The target is a nitroreductase family deazaflavin-dependent oxidoreductase from an Acidimicrobiia bacterium.

Target sequence: MDDATIDILKNTLTIDFSTIGAKSGKPSRIEIWAWWFEDRYLITGTPGPRHWMANIAKNPEVVVHVRDLDLPGRATVVDDREFRRRFFESRESAWYKTQVELDALVETAPMIEIAFESE

Starting minibinder sequence: SPADLTLSEISEKIKKTIRRIKRAIKEGSSEERLTFLVNTLEPYLLFYADRRERNKANGGSGDDDEAPQ

Predicted starting complex, target first:
Amino acid sequence: MDDATIDILKNTLTIDFSTIGAKSGKPSRIEIWAWWFEDRYLITGTPGPRHWMANIAKNPEVVVHVRDLDLPGRATVVDDREFRRRFFESRESAWYKTQVELDALVETAPMIEIAFESE
Amino acid sequence: SPADLTLSEISEKIKKTIRRIKRAIKEGSSEERLTFLVNTLEPYLLFYADRRERNKANGGSGDDDEAPQ
């Protein structure tokens, strides 16, 4: 992935995110926040169930849509508690701590990482 | 990250988000989309405040637009 695309991802909070619906089998495209942190591209939220978590559990192939780019990738769940804590302690993620206690975020927040196909 | 943008760049993200909200209202967008857009202002406001404090700690040399457009 070239440096210009990385810069766009690093500095763009709101993106479109496409998953394959777990029940429908059809593309589902939503607007969501995404985060570049420690060279990983993350989608997360406050604790609670998410359709996109259920979707990637069944089909991990995803697309990130930012500006006029469509970036195919593969989503995996982030369950490393030390990494999760570093993210939720960061200045980038400050909003989450205004909503939920840090320990609850670390333990139960939905979090995925996206690995992009281009090398 | 958006937290590492200059004050001027974060301000432009805020202005853009406000324009998106105004457009969504005119277009009759769903309550879910409007709520998402309004909620997006809060992270940007936190980024702005954090960057302003960091600039003061570092001698405050940000490339910022002080006047409204």
């Amino acid at each position: 992935m070239d440096d210009a695309t990385i810069d766009i991802l690093k500095n763009t909070l709101t993106i479109d995110f496409s998953t394959i619906g777990a029940k429908s089998g059809k593309p589902s495209r939503i607007e969501i926040w995404a985060w570049w942190f420690e060279d990983r591209y993350l989608i997360t939220g406050t604790p609670g169930p998410r359709h996109w978590m259920a979707n990637i559990a069944k089909n991990p192939e995803v697309v990130v849509h930012v500006r006029d780019l469509d970036l195919p990738g593969r989503a995996t769940v982030v369950d490393d508690r030390e990494f999760r804590r570093r993210f939720f302690e960061s200045r980038e993620s400050a909003w989450y701590k205004t909503q939920v206690e840090l320990d609850a975020l670390v333990e139960t927040a939905p979090m995925i990482e996206i690995a992009f196909e281009s090398e | 990250s958006p937290a590492d943008l200059t004050l001027s760049e974060i301000s432009e993200k805020i202005k853009k988000t406000i324009r998106r909200i105004k457009r969504a209202i005119k277009e009759g967008s769903s309550e879910e989309r409007l709520t998402f857009l309004v909620n997006t202002l809060e992270p940007y406001l936190l980024f702005y405040a954090d960057r302003r404090e960091r600039n003061k700690a570092n001698g405050g040399s940000g490339d910022d637009d002080e006047a409204p457009q």

Every structure and binding effect described here is a computer prediction, not a measurement.

The first mutant is P2→L + A3→V, in the binder's N-terminal loop, where P2 rests against target N11 and A3 against target R91 and E92. This variant probably binds the target far worse. No reliable bound arrangement emerges. Losing proline's rigidity or adding bulk may unsettle the loop, but the two mutations cannot be judged separately.

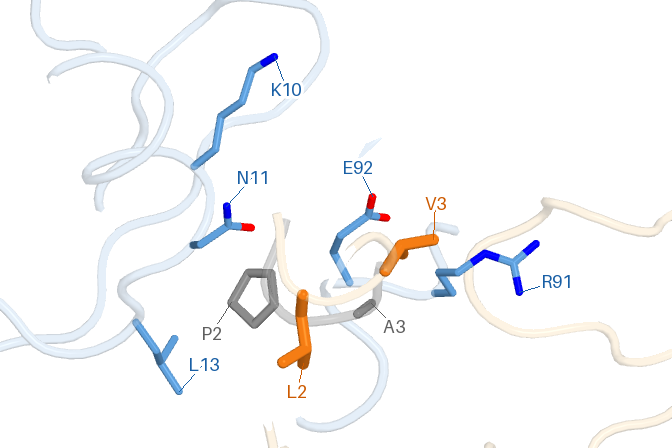
P2→L + A3→V overlaid on the earlier pose near target N11, R91 and E92, with old side chains gray, new ones orange and target residues blue. Each close-up shows one of several predicted models, with close polar atoms joined by dashes; the text counts only contacts that most of the models share.

Next comes P43→Q + S61→A. P43, in the binder's second helix, sits against target L13, W33 and W95, while S61 is in a loop with no lasting target contact. Introduced into the starting design, the pair produces a large predicted loss in binding. The binder docks differently, with Q43 hydrogen-bonding to the backbone of target E92 and W95 and touching A94. Glutamine may be too long for the original site, and new hydrogen bonds need not compensate for a displaced interface.

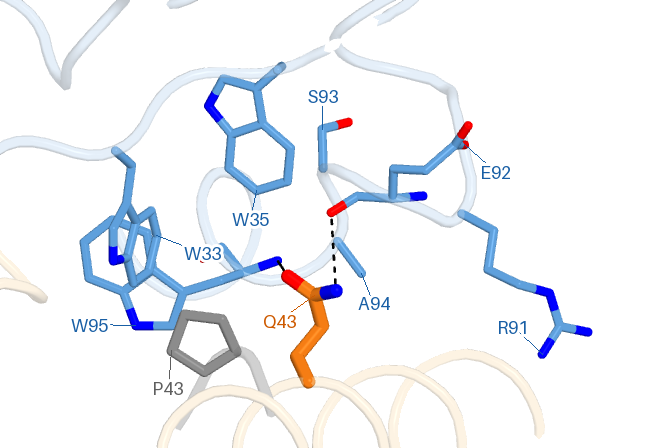
P43→Q with target W33, E92, A94 and W95.

D4→N + R54→E changes two binder residues that face their own charge: D4 in the N-terminal loop lies near target E92, and R54 in the second helix leans on target R91. In this variant, the binder's predicted hold on the target is stronger, and it becomes the best design so far. Neither new residue makes a steady contact. Binder N39 gains contact with target W95, while the first three binder residues lose some packing. Relief of electrostatic repulsion is the likely benefit, from either mutation or both.

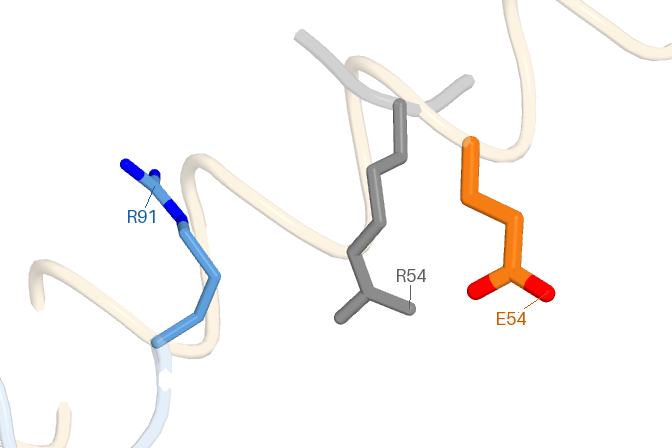
R54→E with target R91.

A3→V + E42→Q follows. Binder A3 now has no steady partner, while E42 in the second helix lies against target W95 and hydrogen-bonds to it. Under these mutations, predicted binding is better, and both are carried forward. V3 makes no steady contact, Q42 keeps the packing without the hydrogen bond, and binder F47 loses touch with target W35. The contacts do not explain the gain, though a neutral amide may be easier than a charge to bury beside tryptophan.

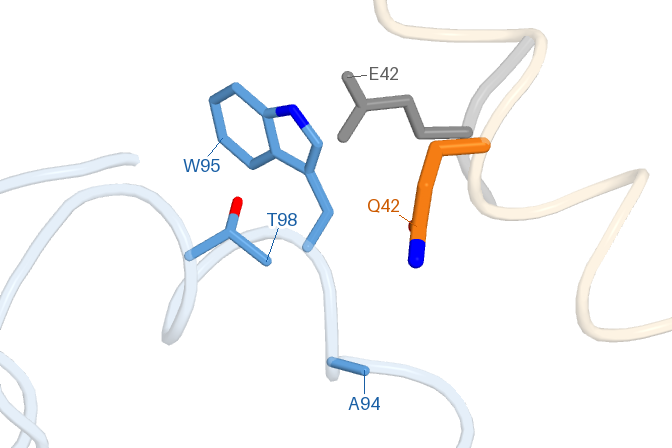
E42→Q with target A94, W95 and T98.

L5→R replaces a leucine in the binder's N-terminal loop that nestles against target N11. The mutation makes predicted binding weaker. R5 hydrogen-bonds to the backbone of target K10 but gives up the packing on N11, apparently a poor exchange.

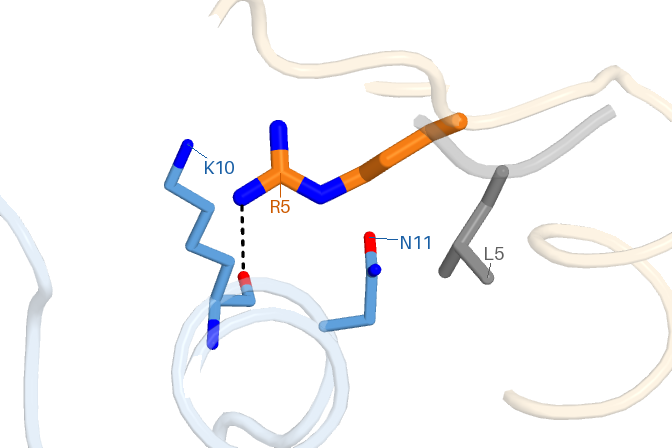
L5→R with target K10 and N11.

L5→E puts the opposite charge in place of the same leucine beside target N11. This variant probably binds far worse, and it has no dependable docked structure. Since both charges do harm, leucine's nonpolar surface seems to be what matters.

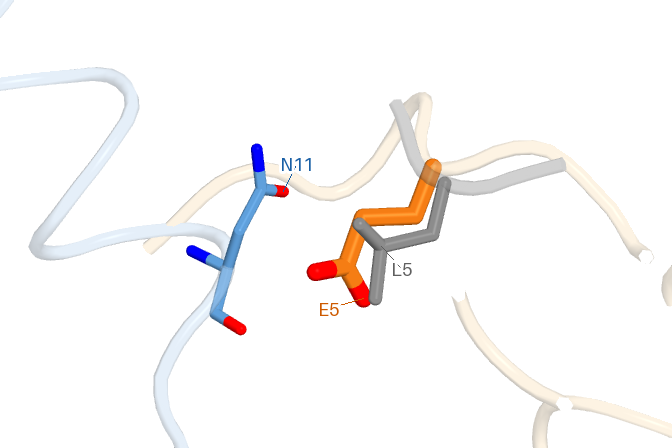
L5→E overlaid on the earlier pose, with target N11.

L5→Q + L46→H alters that leucine again, along with one in the binder's second helix that touches target R91 and E92. Introduced into the best design so far, the pair produces a steep loss in predicted binding. The binder cannot be placed with confidence. This fits a need for nonpolar character at position 5, although H46 could also be responsible.

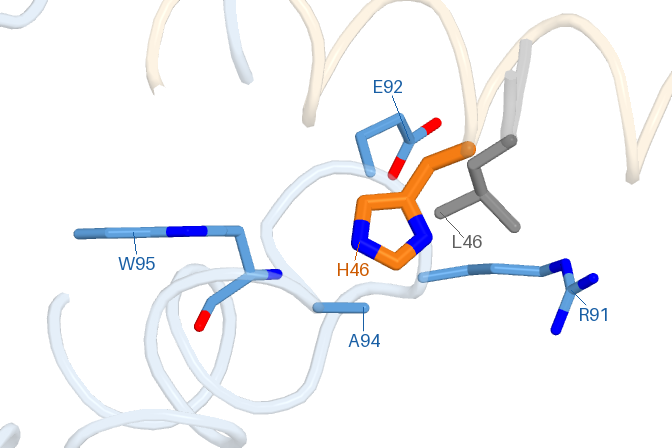
L46→H overlaid on the earlier pose, with target R91, E92, A94 and W95.

R33→N + F36→K changes two second-helix residues of the binder. R33 forms a salt bridge with target E31, and F36 spreads across target strand residues T14, E31, I32 and W33. In this variant, the modelled hold on the target is much weaker. No convincing complex forms, plausibly because an ion pair and a broad aromatic contact disappear together.

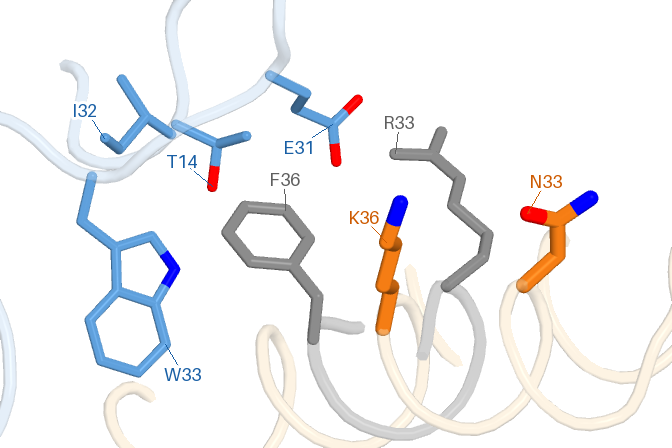
R33→N + F36→K with target T14, E31, I32 and W33.

R33→Q + P43→D replaces the same binder arginine and the proline, which now contacts target L13, W33 and W35. Under these mutations, predicted binding is far worse. The docking is uncertain. Burying aspartate among leucine and tryptophans should be costly, but the loss of the bridge to target E31 may contribute too.

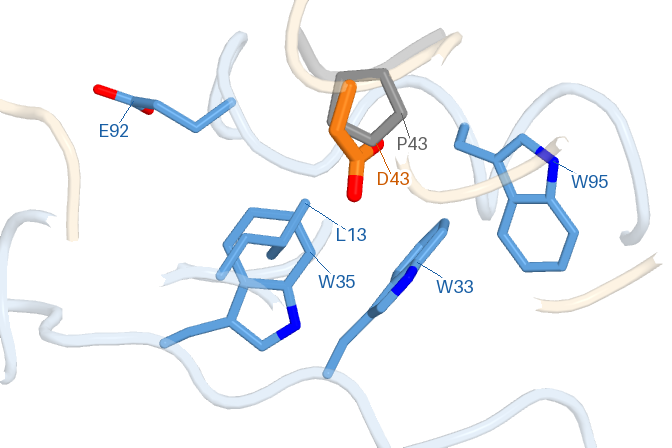
P43→D overlaid on the earlier pose, with target L13, W33 and W35.

In T40→L + F47→G, both mutations fall in the binder's second helix. T40 touches target T14 and W33 and hydrogen-bonds to the latter, while F47 lies against target E92. The pair makes predicted binding much weaker, leaving no trustworthy pose. Leucine cannot supply threonine's side-chain hydrogen bond, and glycine removes a ring and tends to destabilize helices, so either could account for the loss.

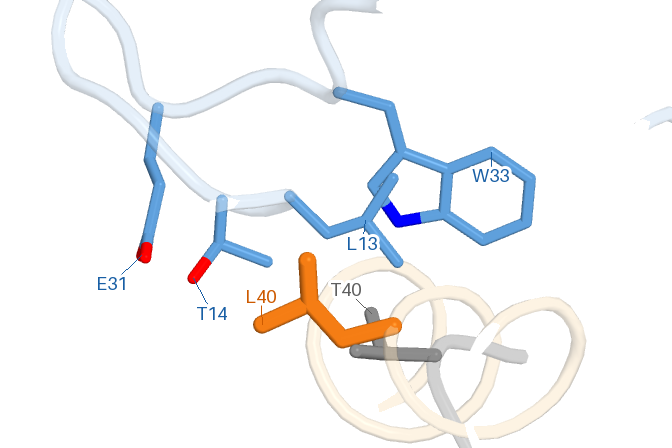
T40→L overlaid on the earlier pose, with target L13, T14, E31 and W33.

R20→E + D50→E changes two of the binder's salt bridges, from R20 in the first helix to target E31 and from D50 in the second to target R91. This variant probably binds far worse. E50 keeps its bridge, but E20 has no steady partner, and contacts fade between binder T40 and target T14 and between binder L46 and target R91. The charge reversal near E31 is the likelier cause, though it is not tested alone.

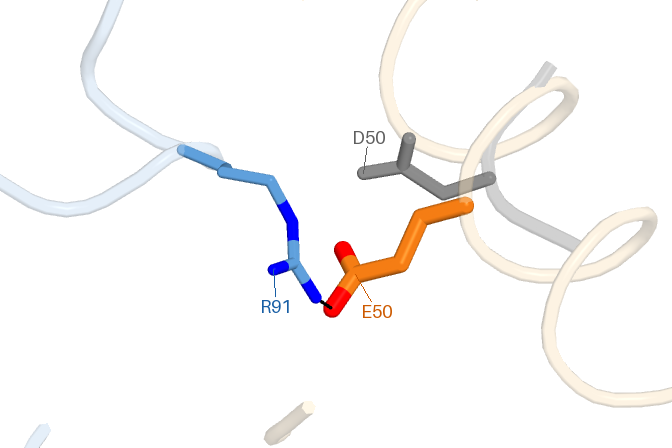
D50→E with target R91.

L46→I swaps the binder leucine beside target R91 and E92 for its isomer. Introduced into the best design so far, it produces essentially no net change in predicted binding and is not kept. I46 touches only R91, while binder P2 picks up E92. The site seems to accept either nonpolar shape.

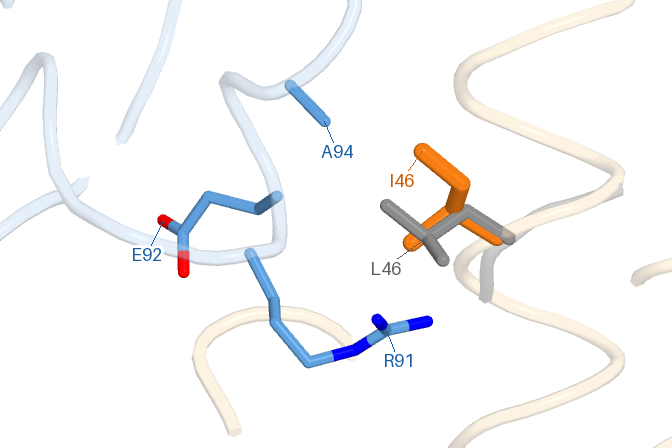
L46→I with target R91, E92 and A94.

P2→K + F36→M pairs a binder loop position that currently has no steady contact with the phenylalanine covering target T14, E31, I32 and W33. In this variant, the predicted hold on the target is far weaker. No well-defined complex results. Flexible methionine may be a poor substitute for a flat ring, although the loop also loses its proline.

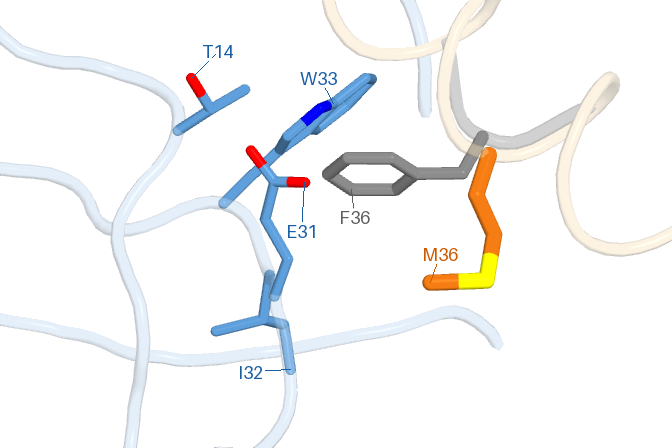
F36→M overlaid on the earlier pose, with target T14, E31, I32 and W33.

F36→Y + D50→L adds a hydroxyl to that same binder ring and replaces the aspartate paired with target R91. Under these mutations, binding is expected to be much worse. Again the placement is unreliable. The hydroxyl may not fit against the target's strands, and leucine cannot form the salt bridge, so tyrosine's own effect remains unknown.

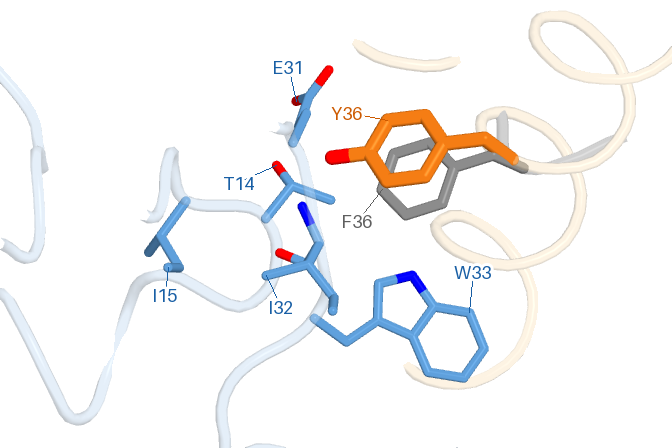
F36→Y overlaid on the earlier pose, with target T14, E31, I32 and W33.

P43→V returns to the binder proline facing target L13, W33 and W35. The mutation makes predicted binding stronger and joins the best design so far. V43 sits against target L13, W33 and W95. Nearby, binder Q42 trades packing on W95 for a hydrogen bond, L46 shifts from target R91 to A94, T40 loses packing on W33, and V3 reaches target E92. Valine probably suits the space while restoring a backbone hydrogen bond that proline denies the helix.

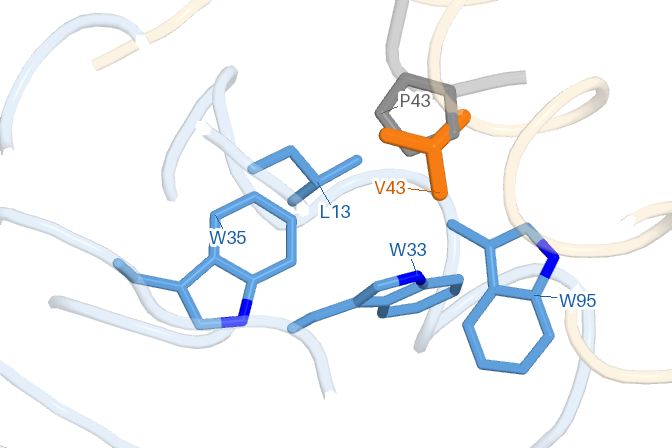
P43→V with target L13, W33, W35 and W95.

V43→N puts a polar side chain of similar size into this site among target L13, W33 and W95. The variant probably binds about equally, and valine stays. N43 keeps the same partners, though binder F47 loses contact with target E92. Taken with the glutamine and aspartate mutants, this suggests that being compact and uncharged matters more here than being strictly hydrophobic.

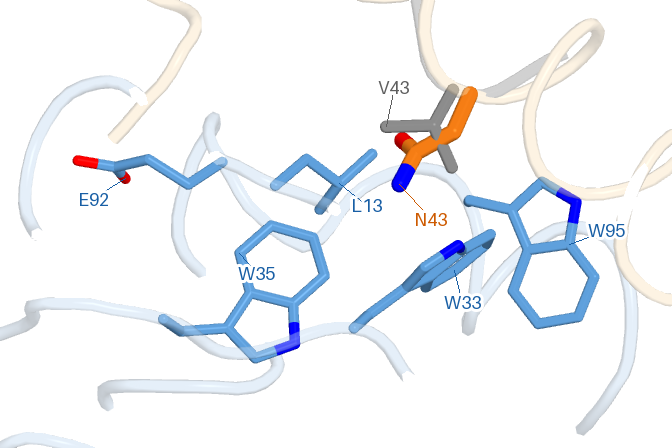
V43→N with target L13, W33 and W95.

S1→T + F47→W changes the binder's first residue, whose backbone hydrogen-bonds to that of target K10, and the ring lying against target W35 and E92. Introduced into the best design so far, the pair leaves predicted binding about the same and is not adopted. T1 only grazes the target. W47 contacts target L13 and hydrogen-bonds to the backbone of E92, while binder K13 bonds to the backbone of target N11. These gains and losses may simply cancel.

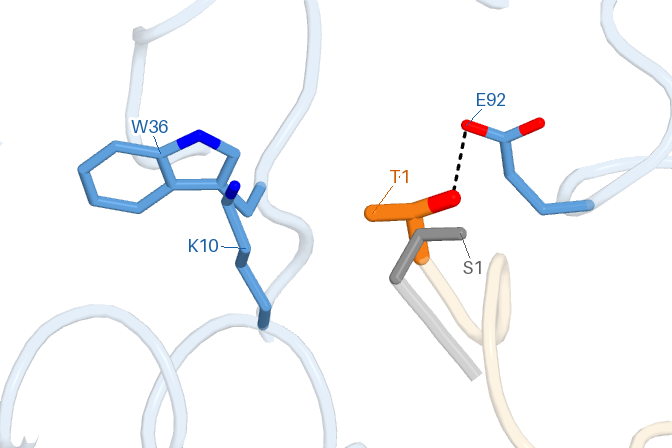
S1→T with target K10, W36 and E92.

F36→L + E54→R replaces the binder's ring on the target strands and its glutamate, which by now forms a salt bridge with target R91. In this variant, the computed hold on the target is much weaker. No credible pose is found. Leucine offers less flat surface, and arginine brings back a like charge near R91, so both may hurt.

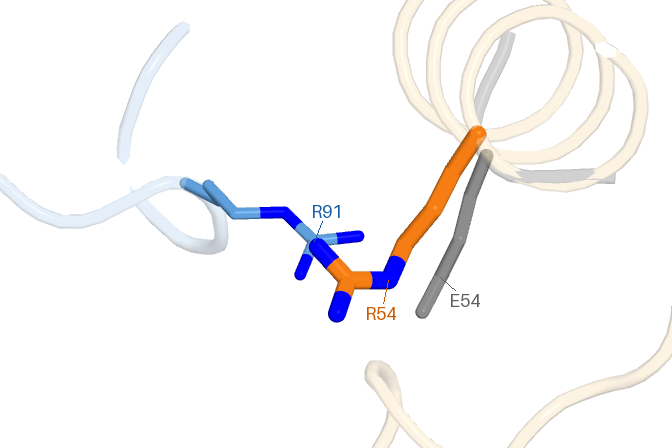
E54→R overlaid on the earlier pose, with target R91.

P2→I + F36→I changes the binder proline, now against target L13, and the phenylalanine spanning target T14, E31, I32 and W33. Under these mutations, predicted binding is worse. I2 touches target N11 and L13 and makes a backbone hydrogen bond with K10, and binder S1 bonds to target E92. I36, however, only brushes E31, so the added loop contacts apparently cannot replace the ring's coverage.

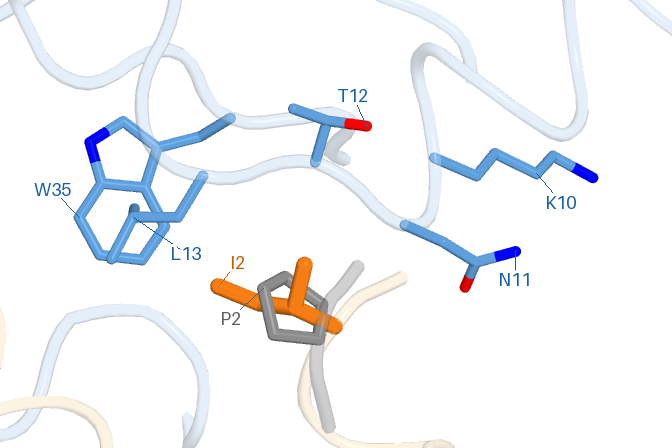
P2→I with target K10, N11 and L13.

The best design overall carries A3→V + D4→N + E42→Q + P43→V + R54→E. It is predicted to bind far better than the starting design, with a confidently modelled interface.

Final sequence: SPVNLTLSEISEKIKKTIRRIKRAIKEGSSEERLTFLVNTLQVYLLFYADRREENKANGGSGDDDEAPQ

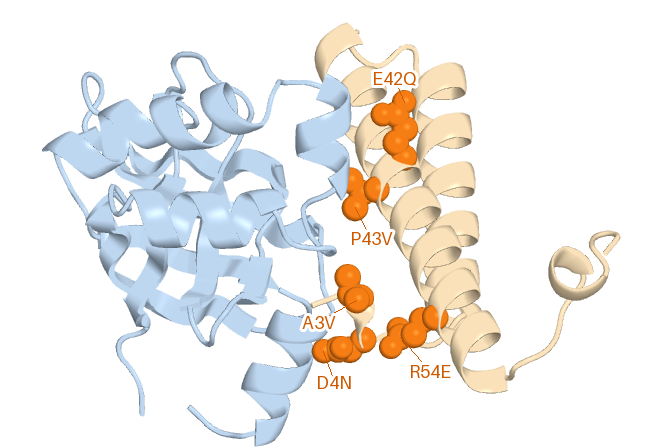
The final complex, with the target pale blue, the binder pale orange and side chains that differ from the start shown as orange spheres.

The predictions favor a binder that lays its second helix across the target's L13, T14, W33, W35 and W95. Phenylalanine at binder position 36 covers the strands, and every mutant lacking it fares worse, though each also carries a second mutation. Position 43 is best served by a compact, uncharged residue such as valine or asparagine. Around it, the favored design has T40 hydrogen-bonding to target W33, neutral Q42 beside target W95, an aliphatic residue at 46 and an aromatic one at 47. In the binder's N-terminal loop, leucine is preferred at position 5, against target N11.

The predictions also favor matched charges around this patch: binder R20 and R33 toward target E31, binder D50 and E54 toward target R91, and a neutral residue at binder position 4, which starts out near target E92. They argue against like charges facing those target residues, a charge at binder position 5, a long or charged side chain at 43, and giving up close packing for an extra hydrogen bond.